# Designing a minibinder against a bacterial nucleotidyltransferase

The target is a bacterial nucleotidyltransferase: MNPKKRDNFLKALDSLEEAIALPIENQRDIAGIIKNFEFVYELGWKFLKAYLEDQGMESGSPKDVLTKAFQSKIINDEKIWLEIIQARNLSVHTYDRELAEKLVSNIKNDYMNSFRELKNIH

The starting binder has 68 residues: METKIEKYQKEAKKYYKEFVELSKKSKGQEILINAVMNLYDEDMVSDFDEDELKALIDFIQFAIEQLQ

Here is the predicted structure of the unmutated complex.
């Protein structure tokens, strides 16, 4: 597997970790966290895809990648990752403050653990 | 002939240069500035596919907006 995929994902995850560690004071902070999440998501599923391909598996869509990663026991919770896909698809429409705040809460409380699990993949 | 990937790599570089100039004038946004500078690396960008490049461009454009 291309080690840059893992390294790039970890750099993006570190950036998101730093962003969520700070108090949220305004809508700019919310938007920044969401933007960071979008980037971490993209690099994260591409990292999983590269890993699966290195194991000799073909994969295409994010959903296909996640299903195969779960079936191969690389990730532990397919449901959370499917929620992450939905959250990413909806994030482009987070002009609604309430929805944006809910997304940030879900990122902090639920999705970050799923991203952190990818650190275990070598 | 320029590929779609090469086109997006050029676009990312263009926005990154604009971002760097704006970052020299900015105060109090070090976390955002450091994030973009850590993620924009020619070795990383050369490895990115179309989706990753679009996500990077979007992130840089967001950062430009925040620095203005």
């Amino acid at each position: 597997m291309n080690p840059k995929k893992r390294d790039n994902f970890l750099k993006a995850l570190d950036s998101l970790e730093e962003a969520i560690a700070l108090p949220i004071e305004n809508q700019r902070d919310i938007a920044g966290i969401i933007k960071n999440f979008e980037f971490v998501y993209e690099l994260g599923w591409k990292f999983l895809k590269a890993y699966l391909e290195d194991q000799g598996m073909e994969s295409g869509s994010p959903k296909d990648v996640l299903t195969k990663a779960f079936q191969s026991k690389i990730i532990n919770d397919e449901k959370i990752w499917l929620e992450i896909i939905q959250a990413r698809n909806l994030s482009v429409h987070t002009y609604d403050r309430e929805l944006a705040e809910k997304l940030v809460s879900n990122i902090k409380n639920d999705y970050m653990n799923s991203f952190r699990e990818l650190k275990n993949i070598h | 002939m320029e590929t779609k990937i090469e086109k997006y790599q050029k676009e990312a570089k263009k926005y990154y240069k604009e971002f760097v100039e704006l970052s020299k004038k900015s105060k109090g946004q070090e976390i955002l500035i450091n994030a973009v500078m850590n993620l924009y690396d020619e070795d990383m960008v050369s490895d990115f596919d179309e989706d990753e490049l679009k996500a990077l461009i979007d992130f840089i454009q967001f950062a430009i907006e925040q620095l203005q």

The site is mostly helical. It offers nonpolar surface at Ala12, Ala19, Leu22, Phe39 and Leu43, hydrogen-bonding groups at Asn8, Ser15 and Asn36, and charges including Lys5, Lys35, Glu38, Glu42 and Lys46. The binder meets it with helices 2, 3 and 4 and the loop preceding helix 4. Every structure and effect described here comes from computational prediction, not measurement.

Round 1. Should the binder change phenylalanine 48 to tryptophan, the target is predicted to be held more weakly. Both rings reach from the loop to target Asn8 and Phe39, and tryptophan adds a hydrogen bond to Asn8. However, binder Asp47 loses its hydrogen bond to target Asn2, suggesting that the larger ring unsettles its neighbors.

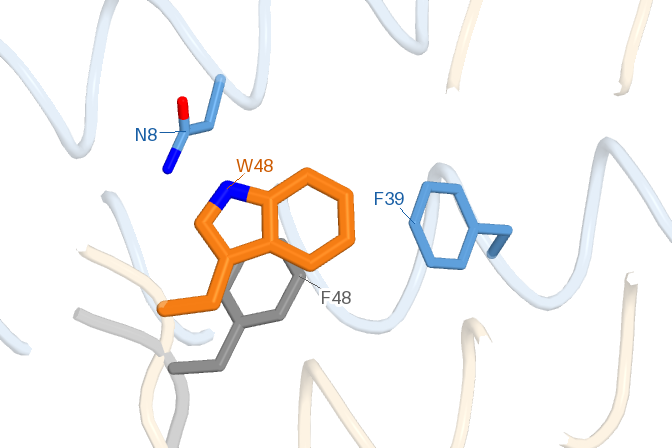
Phenylalanine 48 to tryptophan beside target Asn8 and Phe39, with the old side chain gray, the new one orange and target residues blue. These views use one predicted model apiece and draw its polar contacts as dashes; the text goes by what most predictions agree on, which may be fewer bonds.

Round 2. Changing aspartate 43 to glutamine and aspartate 49 to glutamate has little predicted consequence for binding. Position 43 only grazes target Lys4 either way. The longer Glu49 keeps the salt bridge to target Lys46 and adds one to Lys5, while binder Asp47 loses its bond to target Asn2. Neither change is kept.

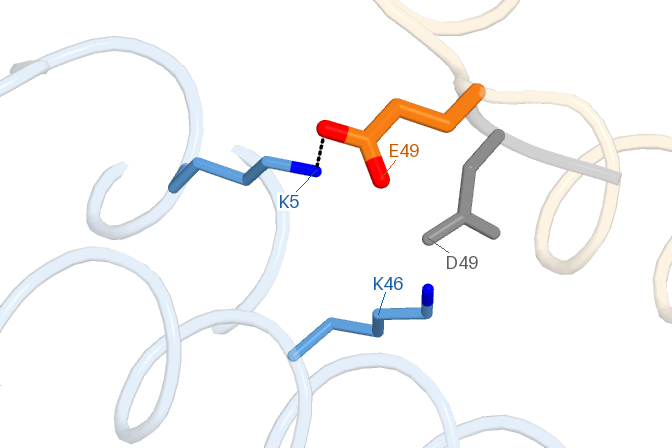
Aspartate 49 to glutamate, with target Lys5 and Lys46.

Round 3. If the binder takes on alanine 35 to valine and phenylalanine 62 to leucine, its predicted engagement is severely impaired. Beforehand, Ala35 in helix 2 brushes target Ser15, and Phe62 in helix 4 covers target Ala31, Gly32 and Lys35. The variant cannot be placed reliably, so there are no new contacts to interpret.

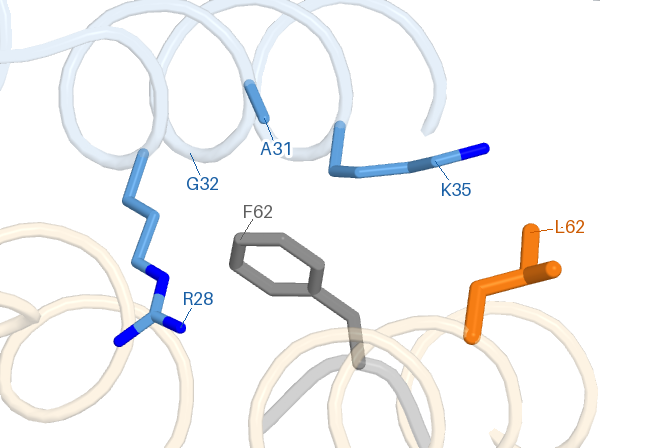
Phenylalanine 62 to leucine, with target Arg28, Ala31, Gly32 and Lys35.

Round 4. Phenylalanine 62 to leucine, placed alone in the running best, leaves predicted binding about where it was. Leucine retains target Ala31 and Lys35 but gives up Gly32, and it is not kept. Its tolerance here points to Val35, alone or in combination, as the trouble in round 3.

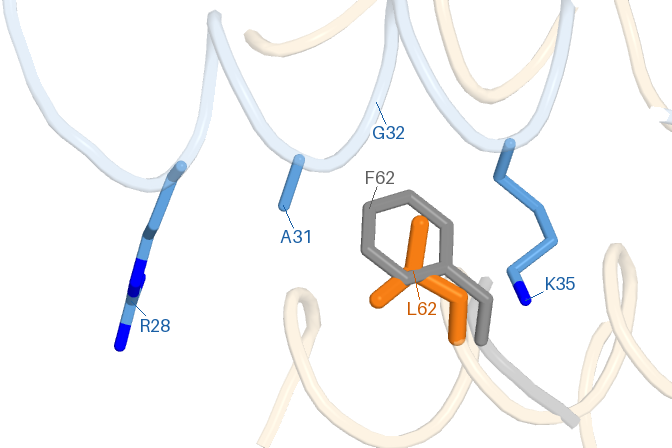
Phenylalanine 62 to leucine, beside target Arg28, Ala31, Gly32 and Lys35.

Round 5. If isoleucine 31 to arginine and leucine 39 to tyrosine go ahead, the running best is expected to be roughly matched. Where Ile31 rests on target Leu22, arginine adds hydrogen bonds to the target backbone and a salt bridge to Asp29. Tyr39 keeps target Ala12 and Phe39 and bonds to Asn36. The cost of stripping water from these polar groups may cancel the gains, and the starting design stays.

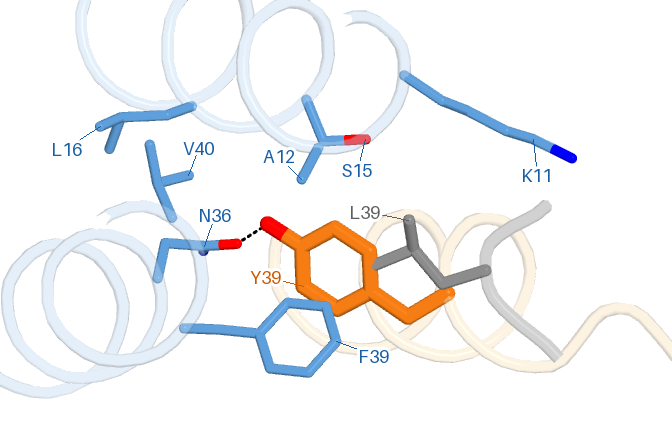
Leucine 39 to tyrosine, with target Lys11, Ala12, Ser15, Leu16, Asn36, Phe39 and Val40.

Round 6. Should phenylalanine 48 to isoleucine be adopted, the target is predicted to be held more tightly. Isoleucine keeps target Asn8 but leaves Phe39, which binder Met44 now reaches, and the backbone of binder Ala35 gains a hydrogen bond to target Ser15. A smaller loop residue may let the helices settle differently. This becomes the running best.

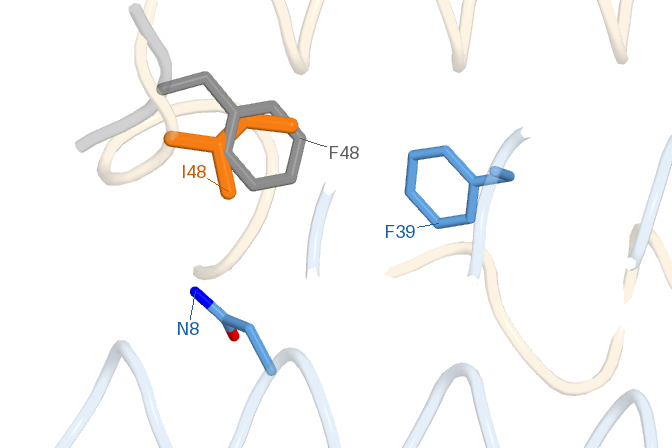
Phenylalanine 48 to isoleucine, with target Asn8 and Phe39.

Round 7. The computed consequence of glutamine 29 to glycine is preserved binding. This loop position only skims target Arg28 before and after, so the side chain probably contributes little. Binder Leu32 gains contact with that arginine, but the change is not carried forward.

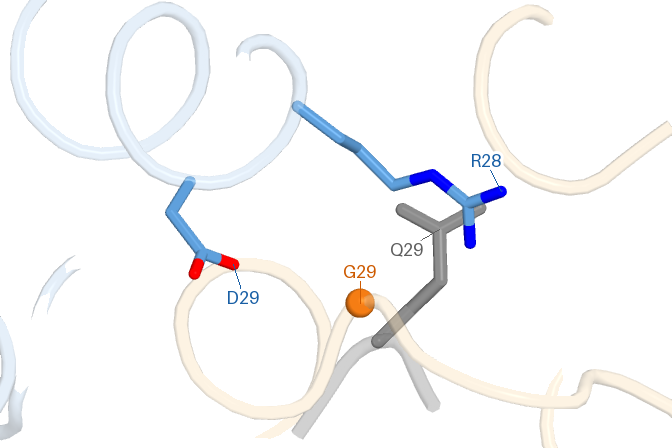
Glutamine 29 to glycine, with target Arg28 and Asp29.

Round 8. If the binder takes on aspartate 47 to tryptophan and phenylalanine 59 to tyrosine, its engagement is expected to suffer. Trp47 keeps target Lys4 and adds Asn2, while Tyr59 lies against target Lys35 and Asn36 just as phenylalanine does. These contacts do not explain the decline, and neither change can be singled out.

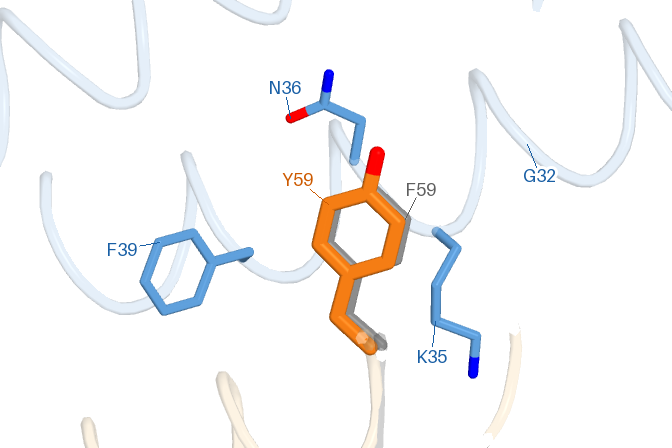
Phenylalanine 59 to tyrosine, with target Gly32, Lys35, Asn36 and Phe39.

Round 9. Alanine 35 to leucine, placed in the running best, shifts predicted binding unfavorably. Leucine reaches target Ala19, but binder Ile31 loses that contact, and the backbone hydrogen bond to target Ser15 disappears. Together with round 3, this suggests little room for nonpolar bulk here.

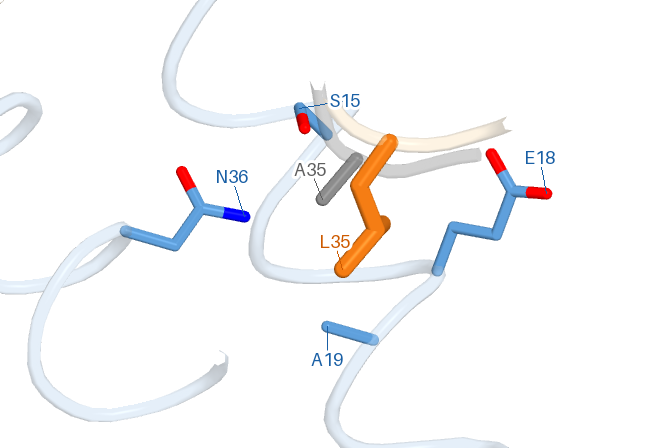
Alanine 35 to leucine, with target Ser15, Glu18, Ala19 and Asn36.

Round 10. If alanine 55 to phenylalanine goes ahead, the running best is predicted to remain the better binder. Alanine in helix 4 sits against target Glu42, whereas the ring meets Glu38 and Phe39. Binder Ala35 also loses its bond to target Ser15, so the added bulk may shift the whole binder.

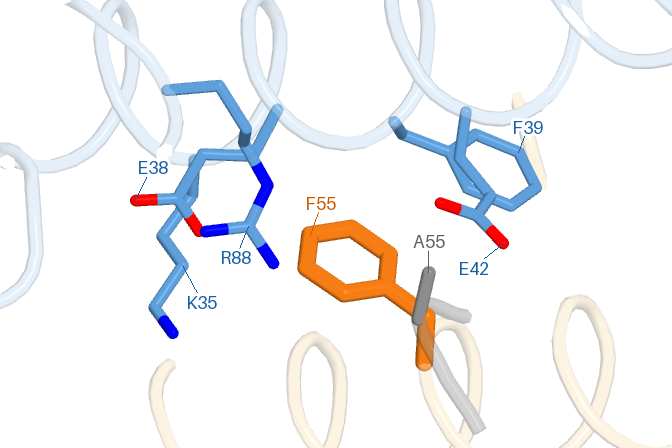
Alanine 55 to phenylalanine, with target Lys35, Glu38, Phe39, Glu42 and Arg88.

Round 11. Should leucine 39 to threonine and methionine 44 to glutamine be adopted, the predicted hold on the target is far weaker. Both original side chains lie against target Phe39. Thr39 still touches it and hydrogen bonds to target Ser15, while Gln44 leaves it and bonds to the backbone of target Asn8. These bonds seem a poor trade for nonpolar cover over the ring, though each change's share is unknown.

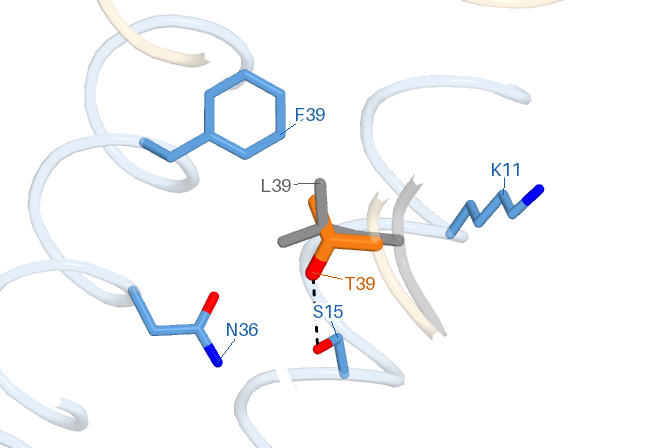
Leucine 39 to threonine, with target Lys11, Ser15, Asn36 and Phe39.

Round 12. The predicted consequence of alanine 35 to serine is strengthened binding. Alanine bonds to target Ser15 through its backbone, whereas serine makes a hydrogen bond to target Asn36. Binder Ile31 and Leu32 also gain contact with target Gly32. A hydroxyl appears small enough to fit and well suited to these polar surroundings. Ser35 joins Ile48 in the running best.

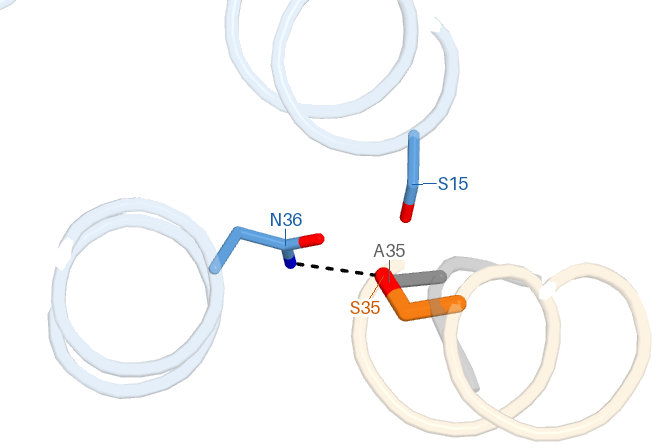
Alanine 35 to serine, with target Ser15 and Asn36.

Round 13. If the binder takes on isoleucine 48 to tyrosine, its modelled engagement is impaired. Tyrosine keeps target Asn8 and restores contact with Phe39, so lost contacts are no explanation. With rounds 1 and 6, the result suggests that aromatic rings suit this loop less well than isoleucine does.

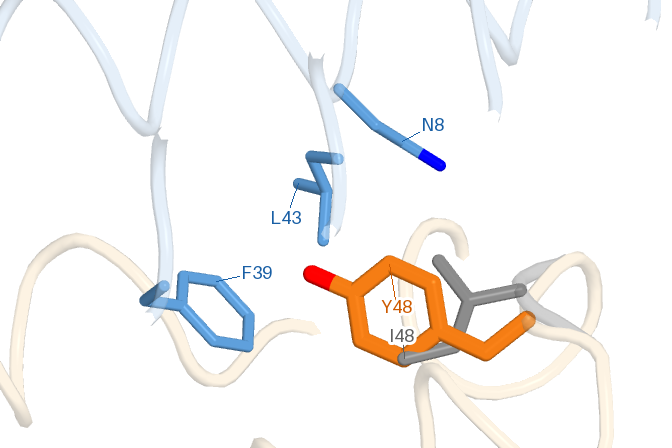
Isoleucine 48 to tyrosine, with target Asn8, Phe39 and Leu43.

Round 14. Tyrosine 8 to leucine and glutamine 29 to glycine, placed together in the running best, shift predicted binding favorably. Position 8 in helix 1 has no stable target contact either way. Gly29 largely gives up glutamine's contact with target Arg28, which binder Leu32 and Gln66 now meet. Glycine alone makes little difference in round 7, but that design lacks Ser35, so the credit cannot be divided. Both changes are kept.

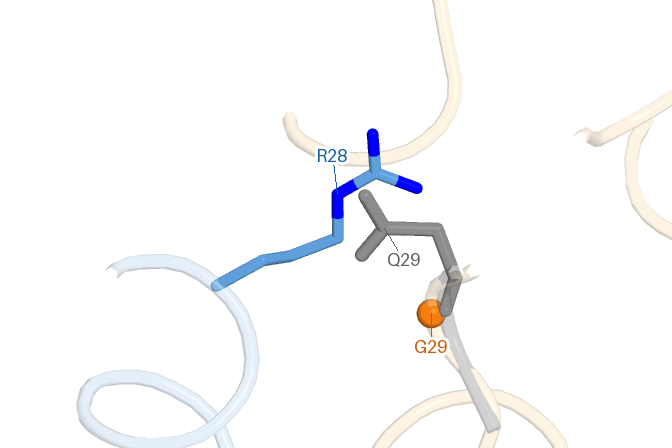
Glutamine 29 to glycine, with target Arg28.

Round 15. If leucine 32 to valine goes ahead, the running best is about equalled in predicted binding. The shorter side chain loses target Arg28 and only brushes Gly32, suggesting that these contacts are dispensable. Leucine stays.

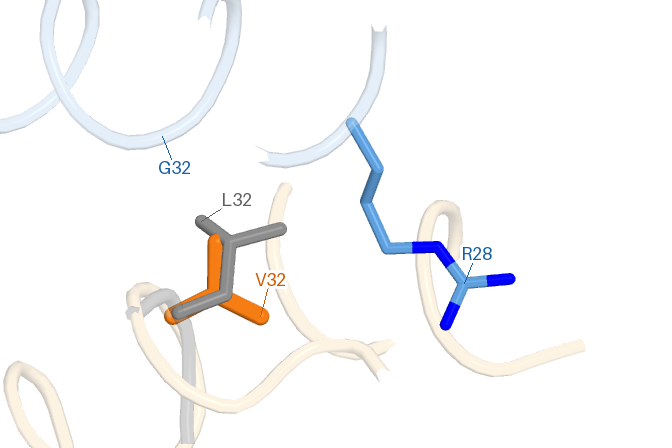
Leucine 32 to valine, with target Arg28 and Gly32.

Round 16. Should glycine 29 to alanine be adopted, the target is expected to be held about as tightly. The new methyl group meets target Arg28 while binder Leu32 loses it, apparently an even exchange. Glycine stays.

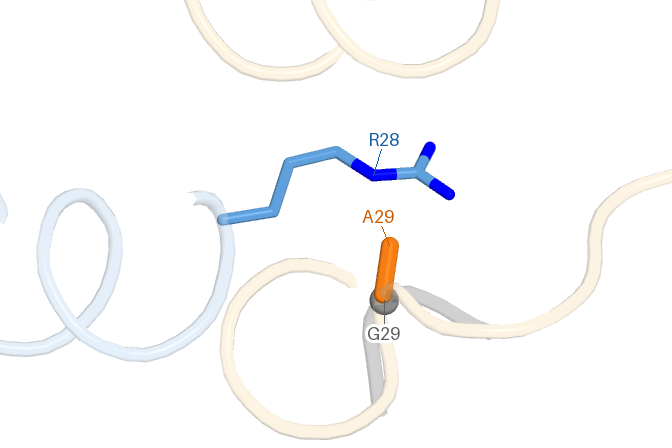
Glycine 29 to alanine, with target Arg28.

The overall best is the design from round 14: METKIEKLQKEAKKYYKEFVELSKKSKGGEILINSVMNLYDEDMVSDIDEDELKALIDFIQFAIEQLQ

It carries tyrosine 8 to leucine, glutamine 29 to glycine, alanine 35 to serine and phenylalanine 48 to isoleucine. Its interface is confidently modelled, and it is predicted to bind far better than the start.

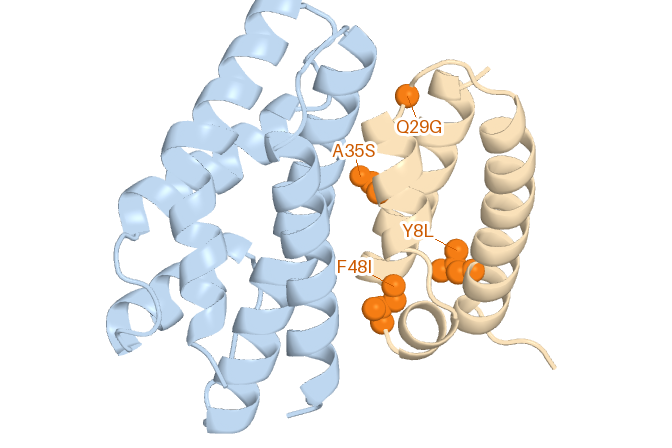
The whole final complex, with the target pale blue, the binder pale orange and side chains that differ from the start as orange spheres.

The predictions favor nonpolar cover around target Phe39, supplied by binder Leu39, Met44, Ala55, Leu56 and Phe59, with binder Ile31 on a second patch around target Ala19 and Leu22. They favor a small polar serine at binder position 35, bonded to target Ser15 and Asn36, and an aliphatic isoleucine at 48, against target Asn8. Binder Asp41, Asp49, Asp51, Glu52 and Asp58 pair with target lysines, though variants with extra salt bridges bring no clear gain. Binder positions 29, 32 and 62 tolerate the smaller residues tried. The predictions discourage aromatic rings at 48, added bulk at 35 or 55, the pairing of Trp47 with Tyr59, and making 39 and 44 polar together.